# Designing a minibinder for a PH domain-like protein from Candida tenuis

Target sequence: MLFEKEKNPPYTTKGVGELKLLKNSETGKSRILVRADGGLRVLLNSGIQGNFQYETISDGLVRFPVINSDQKLDTFVIKVKTKDDGEQLVAKLNELKN

Starting binder sequence: SNFNPASRRVYVMPLKDIMRAAKKGDIDGLKKIASIMSSDDPEEAIAKIAKILKEKGLYKYLDLLEKLEQAIKEDLANQ

Folding the sequences together gives this model.
Amino acid sequence: MLFEKEKNPPYTTKGVGELKLLKNSETGKSRILVRADGGLRVLLNSGIQGNFQYETISDGLVRFPVINSDQKLDTFVIKVKTKDDGEQLVAKLNELKN
Amino acid sequence: SNFNPASRRVYVMPLKDIMRAAKKGDIDGLKKIASIMSSDDPEEAIAKIAKILKEKGLYKYLDLLEKLEQAIKEDLANQ
Repeated sequence: MLFEKEKNPPYTTKGVGELKLLKNSETGKSRILVRADGGLRVLLNSGIQGNFQYETISDGLVRFPVINSDQKLDTFVIKVKTKDDGEQLVAKLNELKN
Repeated sequence: SNFNPASRRVYVMPLKDIMRAAKKGDIDGLKKIASIMSSDDPEEAIAKIAKILKEKGLYKYLDLLEKLEQAIKEDLANQ
């Protein structure tokens, strides 16, 4: 059974990691992958979906919505180093979502 | 096209963590988040947190940002 907020949330998905955007050339579907500490932990692994709006919150902060295993919307914040990096990431996400 | 998929170092966190810290009045937690949002400019970091709270309709917690700003200024004054 899942214990939500009050005791000990079973998972955290936060931290610093390396981001990759991966495209399956046969299906055309893309996903985002962020792995921490040389790949020992997955911080984010989600499909890039055409029904989502990818956008910045502010300079260097990208909003990334996902549907979690409970069929609920979870939104992640992705902090990148520069404003230009954030704009490039958003542009690529919106390109890959179709 | 020419987007290089070379690794980029990023920080990822659930948006809910920011909202939870604000709802609890967790100034120390908000300070940690602020340092991640901008290590060089505390006012910028606070503005980013404020924008998230406004977008989530959490306007009653914006007064915490004055306390956050004061706490950050006190830490800087002790350096």

All structures and binding outcomes here were computed from a model of the interface, not measured.

## L15->A and I18->V

The first candidate shortened two side chains in the binder's first helix. L15 had rested against target T75 and V77, and I18 had grazed V77. Predicted affinity fell, so the starting design remained the incumbent, the best so far. A15 still touched T75 and hydrogen-bonded to its backbone, but neither new residue held V77, suggesting that this hydrophobic spot needed longer side chains.

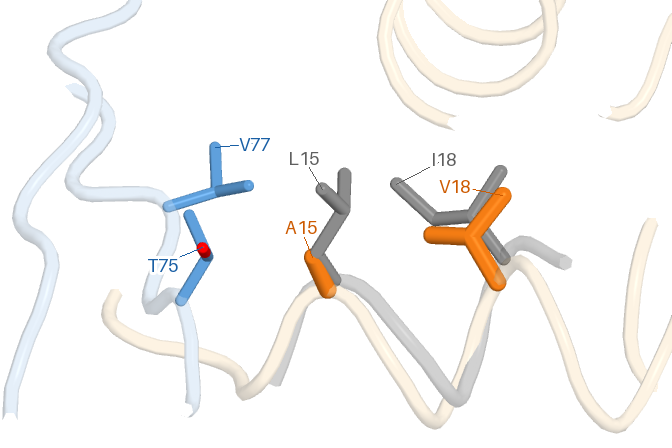
L15->A and I18->V beside target T75 and V77, with old side chains in gray, new ones in orange and target residues in blue. Throughout, dashed lines are the polar contacts of just the one model drawn; some don't hold up in repeat predictions, and the text doesn't count them.

## V12->I and K16->F

V12, on the binder's strand, had paired with the backbone of target G15 and nestled against V34, L44 and F76. Binder K16 had formed a salt bridge with target D74. The candidate was far inferior by the score and yielded no reliable complex. Crowding at position 12, loss of the salt bridge, or both could have been responsible.

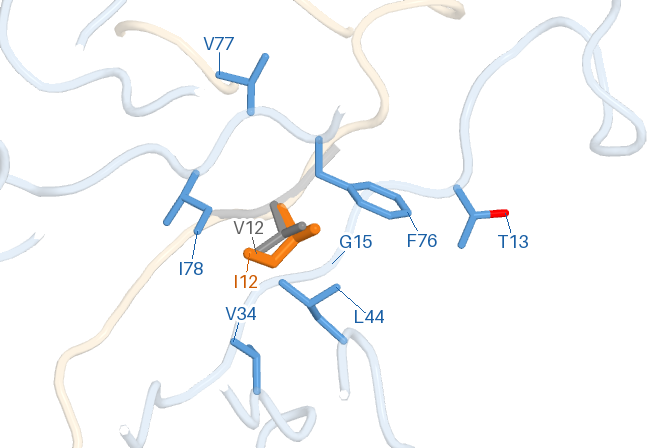
V12->I among target residues including G15, V34, L44 and F76.

## Y11->S and K51->Y

Binder Y11 had lain against target G15, V16 and K79, while K51 had touched target I57 and hydrogen-bonded to its backbone. Predicted affinity hardly moved, and the incumbent stayed. S11 gave up the ring's packing but kept the backbone bond to K79, and Y51 reproduced the lysine's contacts. The backbone probably mattered more than the side chain at position 11.

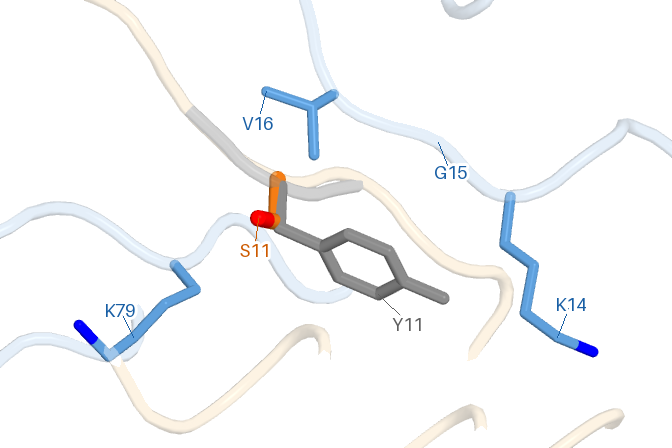
Y11->S near target K14, G15, V16 and K79.

## V12->F and K48->T

This candidate put a ring where V12 had met target V34, L44 and F76. It also shortened binder K48, which had reached target L61 and the backbone of D59. Predicted affinity was lower. F12 spread over target T13, L43, L44, F76 and I78, yet both it and binder V10 lost V34. T48 kept L61 and bonded to target S58. The ring may have disturbed a close fit despite touching more surface.

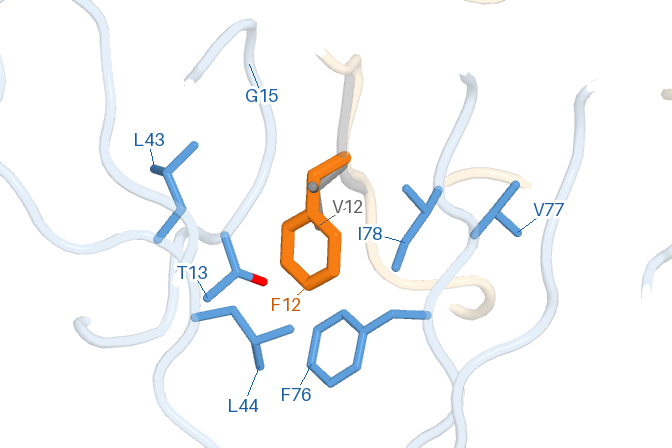
V12->F among target residues including T13, L43, L44, F76 and I78.

## S7->N and R9->I

Binder S7 had made no lasting contact, and R9 had only brushed target V16, G17 and E18. The pair was expected to hurt binding. N7 now brushed E18, while I9 stayed loosely beside V16 and G17. Such small differences did not explain the loss, although removing a positive charge near acidic E18 might have contributed.

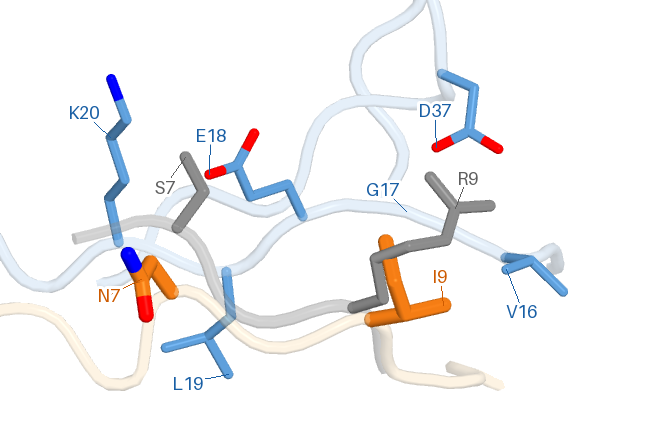
S7->N and R9->I near target residues including V16, G17, E18 and D37.

## V12->S and L15->V

Binder V12 had occupied the patch around target V34 and F76, and L15 had covered target T75 and V77. Predicted affinity fell sharply, and the model could not place the binder with confidence. Serine offers little to a hydrophobic patch, and β-branched valine is shorter than leucine and less suited to a helix. Either could have mattered.

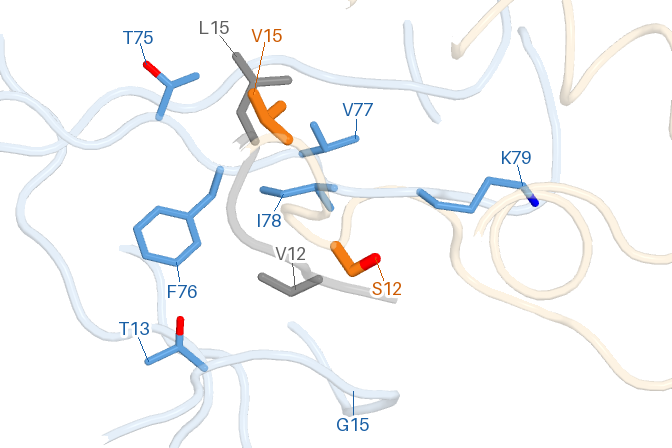
V12->S and L15->V laid onto the incumbent's pose, near target residues including G15, T75, F76 and V77.

## M13->F and M37->F

Binder M13 had paired with the backbone of target V77, and M37, in the second helix, had leaned on target L61. The candidate was superior by the score and became the incumbent, carrying both substitutions forward. F13 kept the backbone bond and added packing against target K14, F37 retained L61, and binder R8 gained a bond to the backbone of target D85. Rigid rings may have filled the space better than flexible methionines, though their separate contributions were unknown.

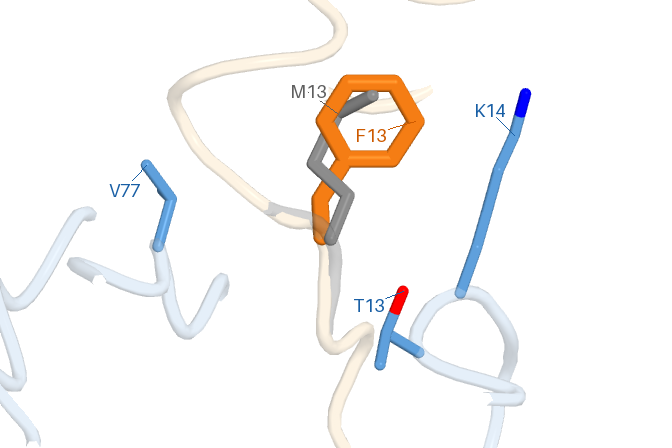
M13->F beside target T13, K14 and V77.

## V10->D and F37->N

Binder V10 had paired with the backbone of target G17 and sat among L19, V34 and I78. Binder F37 had touched target L61. Predicted affinity was much lower, with no dependable binding geometry. Both substitutions put polar groups against hydrophobic surfaces, and burying the aspartate's charge was probably especially costly.

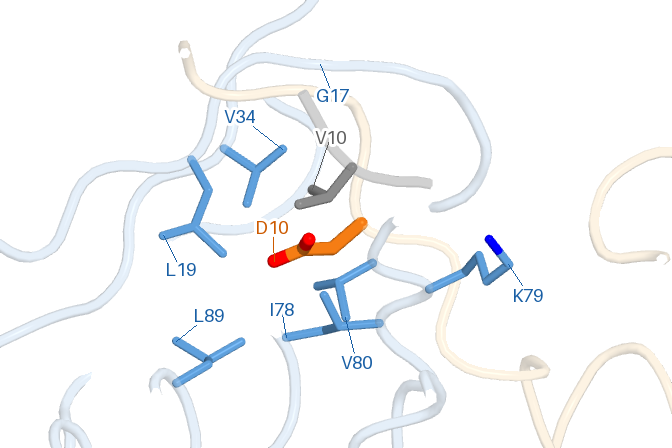
V10->D laid onto the incumbent's pose, among target residues including G17, L19, V34 and I78.

## F37->Y and I52->L

These conservative substitutions altered binder F37, against target L61, and I52, which had met target I57 in the starting design. Predicted affinity fell steeply, and no convincing complex emerged. The tyrosine hydroxyl may have lacked room or a partner, or leucine's different branching may have upset the helix packing.

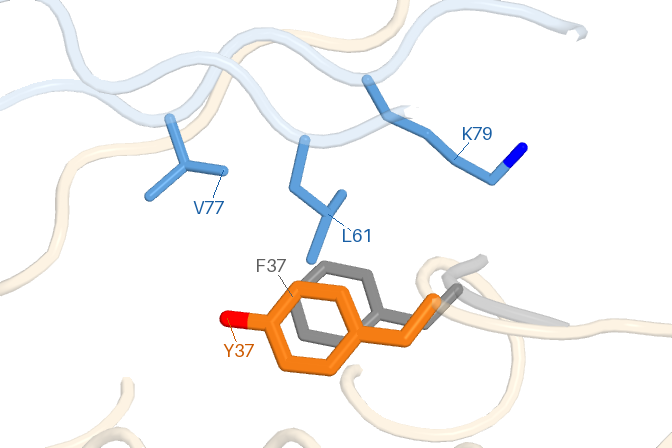
F37->Y near target L61, V77 and K79.

## F3->N and I36->T

In the incumbent, binder F3 had skimmed target L21, L22 and K23, and I36 had rested on target K79. The candidate scored as far inferior. N3 made only a glancing contact with target K92, and T36 scarcely reached K79. Lost hydrophobic surface was a plausible cause, but these modest contacts did not account for so large a drop.

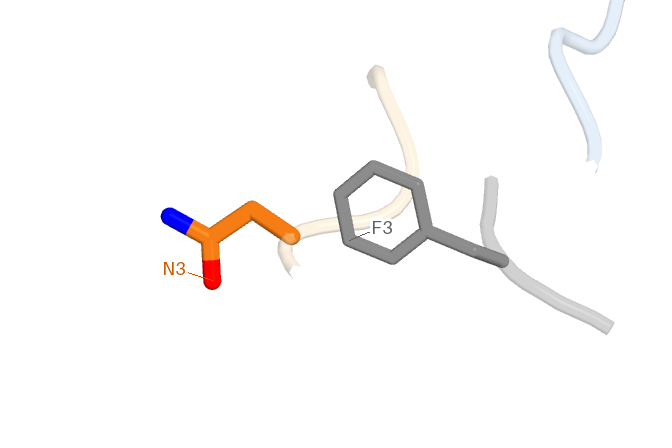
F3->N with the old binder laid onto the new pose, and no target residue close enough to be drawn.

## V10->T and K48->T

Binder V10 had filled the space by target L19, V34 and I78, while K48 had contacted target S58, D59 and L61. Predicted affinity was essentially unchanged, and the incumbent was retained. T10 kept L19 and the backbone bond to G17, though not V34 or I78, and T48 bonded to S58. Threonine's valine-like shape probably preserved the strand pairing. The tolerance of T48 here also pointed to F12 as the likelier culprit in their earlier combination.

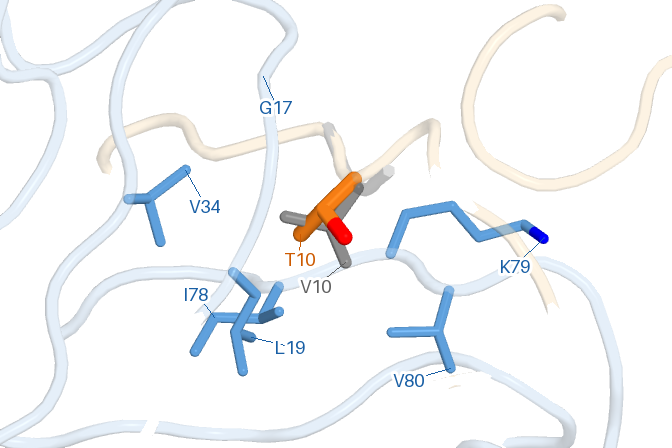
V10->T among target residues including G17, L19, V34 and I78.

## F3->P and F37->K

Two binder rings were replaced: F3, loosely beside target L21, and F37, against target L61. The combination was expected to hurt binding severely, and the binder's placement became uncertain. Proline could have constrained the N-terminal loop, while lysine brought a charge to a hydrophobic contact. Each replacement of F37 had now accompanied a large loss, though always with a second substitution.

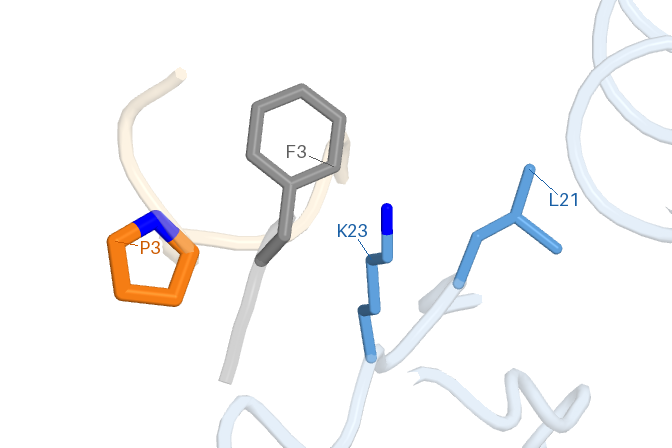
F3->P near target L21 and K23.

## F13->E and I18->Y

Binder F13 had lain along target K14 and paired with the backbone of V77, whereas I18 had no persistent contact in this incumbent. Predicted affinity dropped a long way, leaving no trustworthy complex to inspect. Glutamate might have weakened the strand and its packing despite the nearby lysine, or tyrosine might have crowded the binder's helices.

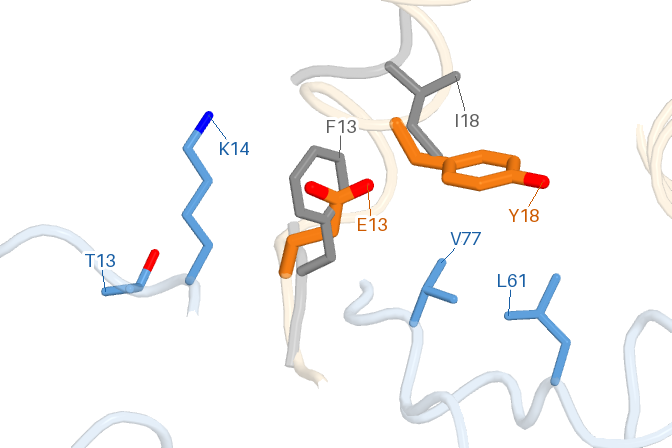
F13->E and I18->Y near target T13, K14, L61 and V77.

## K32->H and E55->R

Binder K32 had made no regular contact, and binder E55 had formed a salt bridge with target R63. Predicted affinity rose greatly, and this candidate became the incumbent with both substitutions.

Binder H32 settled against target T12. Binder R55 formed a salt bridge with the target's own E55, although it remained near the like charge of R63. The whole binder also shifted: F3 gained packing on target Q88 and L89, and the backbone of N4 bonded to Q88, while V12 lost target L44 and L15 lost target V77. The gain may have come from this repositioning as much as from either new side chain.

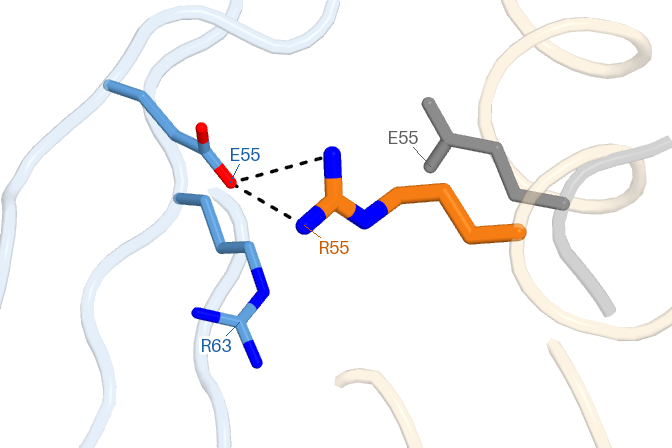
Binder E55->R beside target E55 and R63.

## P5->I and S35->A

In the new incumbent, binder P5 had rested on target D85, and S35 had no stable contact. Predicted affinity was lower. A35 also made no stable contact, while I5 reached target L19 and L89. However, binder F3 lost L19, and the backbone bonds from binder N4 and S7 to target Q88 and D85 disappeared. Proline had probably held the loop in a shape that supported those bonds.

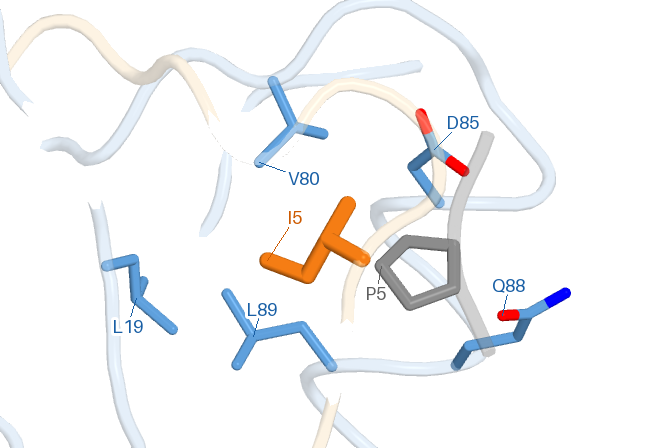
P5->I near target residues including L19, D85, Q88 and L89.

## P14->K and S35->K

Binder P14 had touched target K14 and F76, while S35 had been free of the target. The score was about level, so neither substitution was kept. The new lysine at position 14 preserved both contacts and formed a salt bridge with target D74, but sat close to the positive target K14. Attraction and repulsion may have cancelled. Binder K35 found no partner.

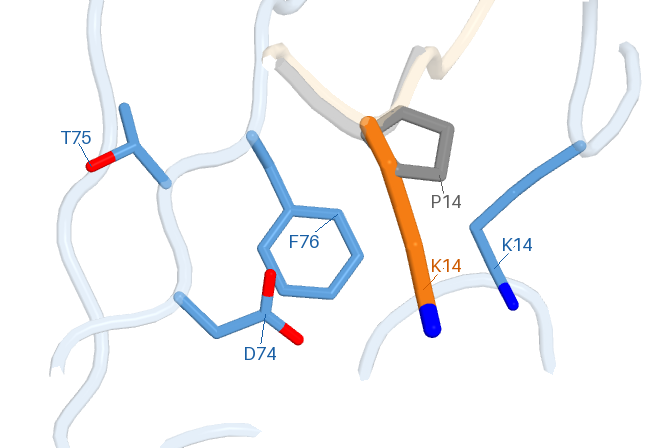
Binder P14->K beside target K14, D74, T75 and F76.

## S1->E and S35->L

Binder S1 had hydrogen-bonded to target K92 and E95, whereas S35 lay outside the contact surface. Predicted affinity fell. L35 gained no contact, E1 merely grazed target L21, and binder N4, P5 and A6 lost contacts with target Q88 and D85. Repulsion from target E95 may have pushed the glutamate away and loosened the loop.

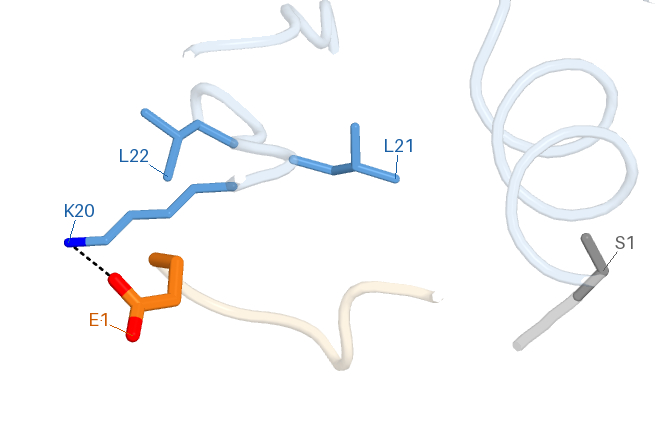
S1->E with the old binder laid onto the new pose, near target K20, L21 and L22.

## D28->E and E69->R

Neither binder D28 nor E69 had made sustained contact with the target. The candidate was inferior by the score. The new side chains also stayed clear, yet the binder shifted, gaining some packing along the strand while losing the backbone bonds from S7 to target D85 and from V12 to target K14. Any effect was presumably indirect, and the contacts did not reveal its cause.

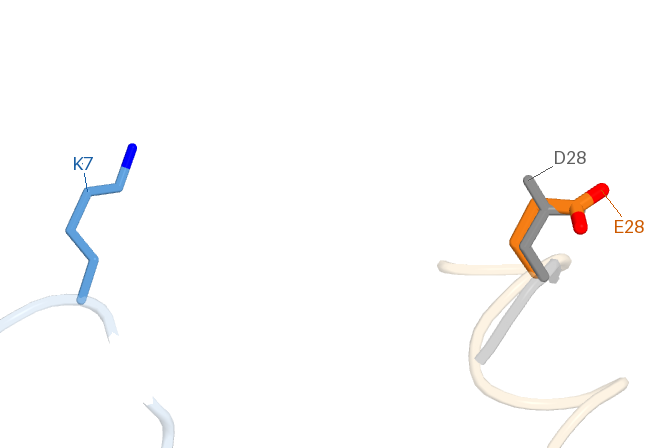
D28->E near target K7.

## The resulting design

The best design carried M13->F, K32->H, M37->F and E55->R. It had a confidently modelled interface and was far superior to the start by the score.

Final binder sequence: SNFNPASRRVYVFPLKDIMRAAKKGDIDGLKHIASIFSSDDPEEAIAKIAKILKRKGLYKYLDLLEKLEQAIKEDLANQ

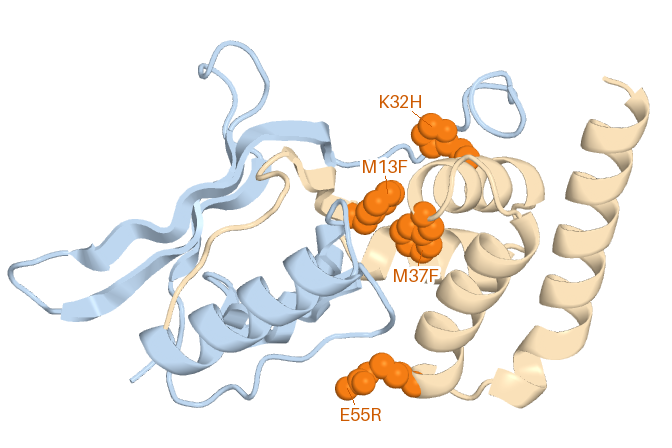
The whole final complex, with the target in pale blue, the binder in pale orange and the side chains that differ from the start as orange spheres.

## What the predictions favored for this target

The core of the interface was a binder strand, residues 10 to 13, whose backbone paired with target K14, G15 and G17 on one side and V77 and K79 on the other. The predictions favored compact valines at 10 and 12, facing the hydrophobic surface around target V34, and phenylalanine at 13. Threonine at 10, serine at 11 and lysine at 14 were tolerated.

Around the strand, the favored binder placed L15 and I18 by target T75 and V77, F37 on L61, I52 on I57, H32 on T12 and R55 opposite target E55. Its N-terminal loop used S1, F3 and P5 to lie along the target helix from D85 to E95.

The predictions argued against charge at 10 or 13, any tested departure from valine at 12, shorter side chains at 15, polar groups at 37, loss of the ring at 3 or the proline at 5, and an acid at 1. Because substitutions came in pairs, these preferences remained inferences. Overall, the model favored preserved backbone hydrogen bonds and a close fit over simply touching more of the target.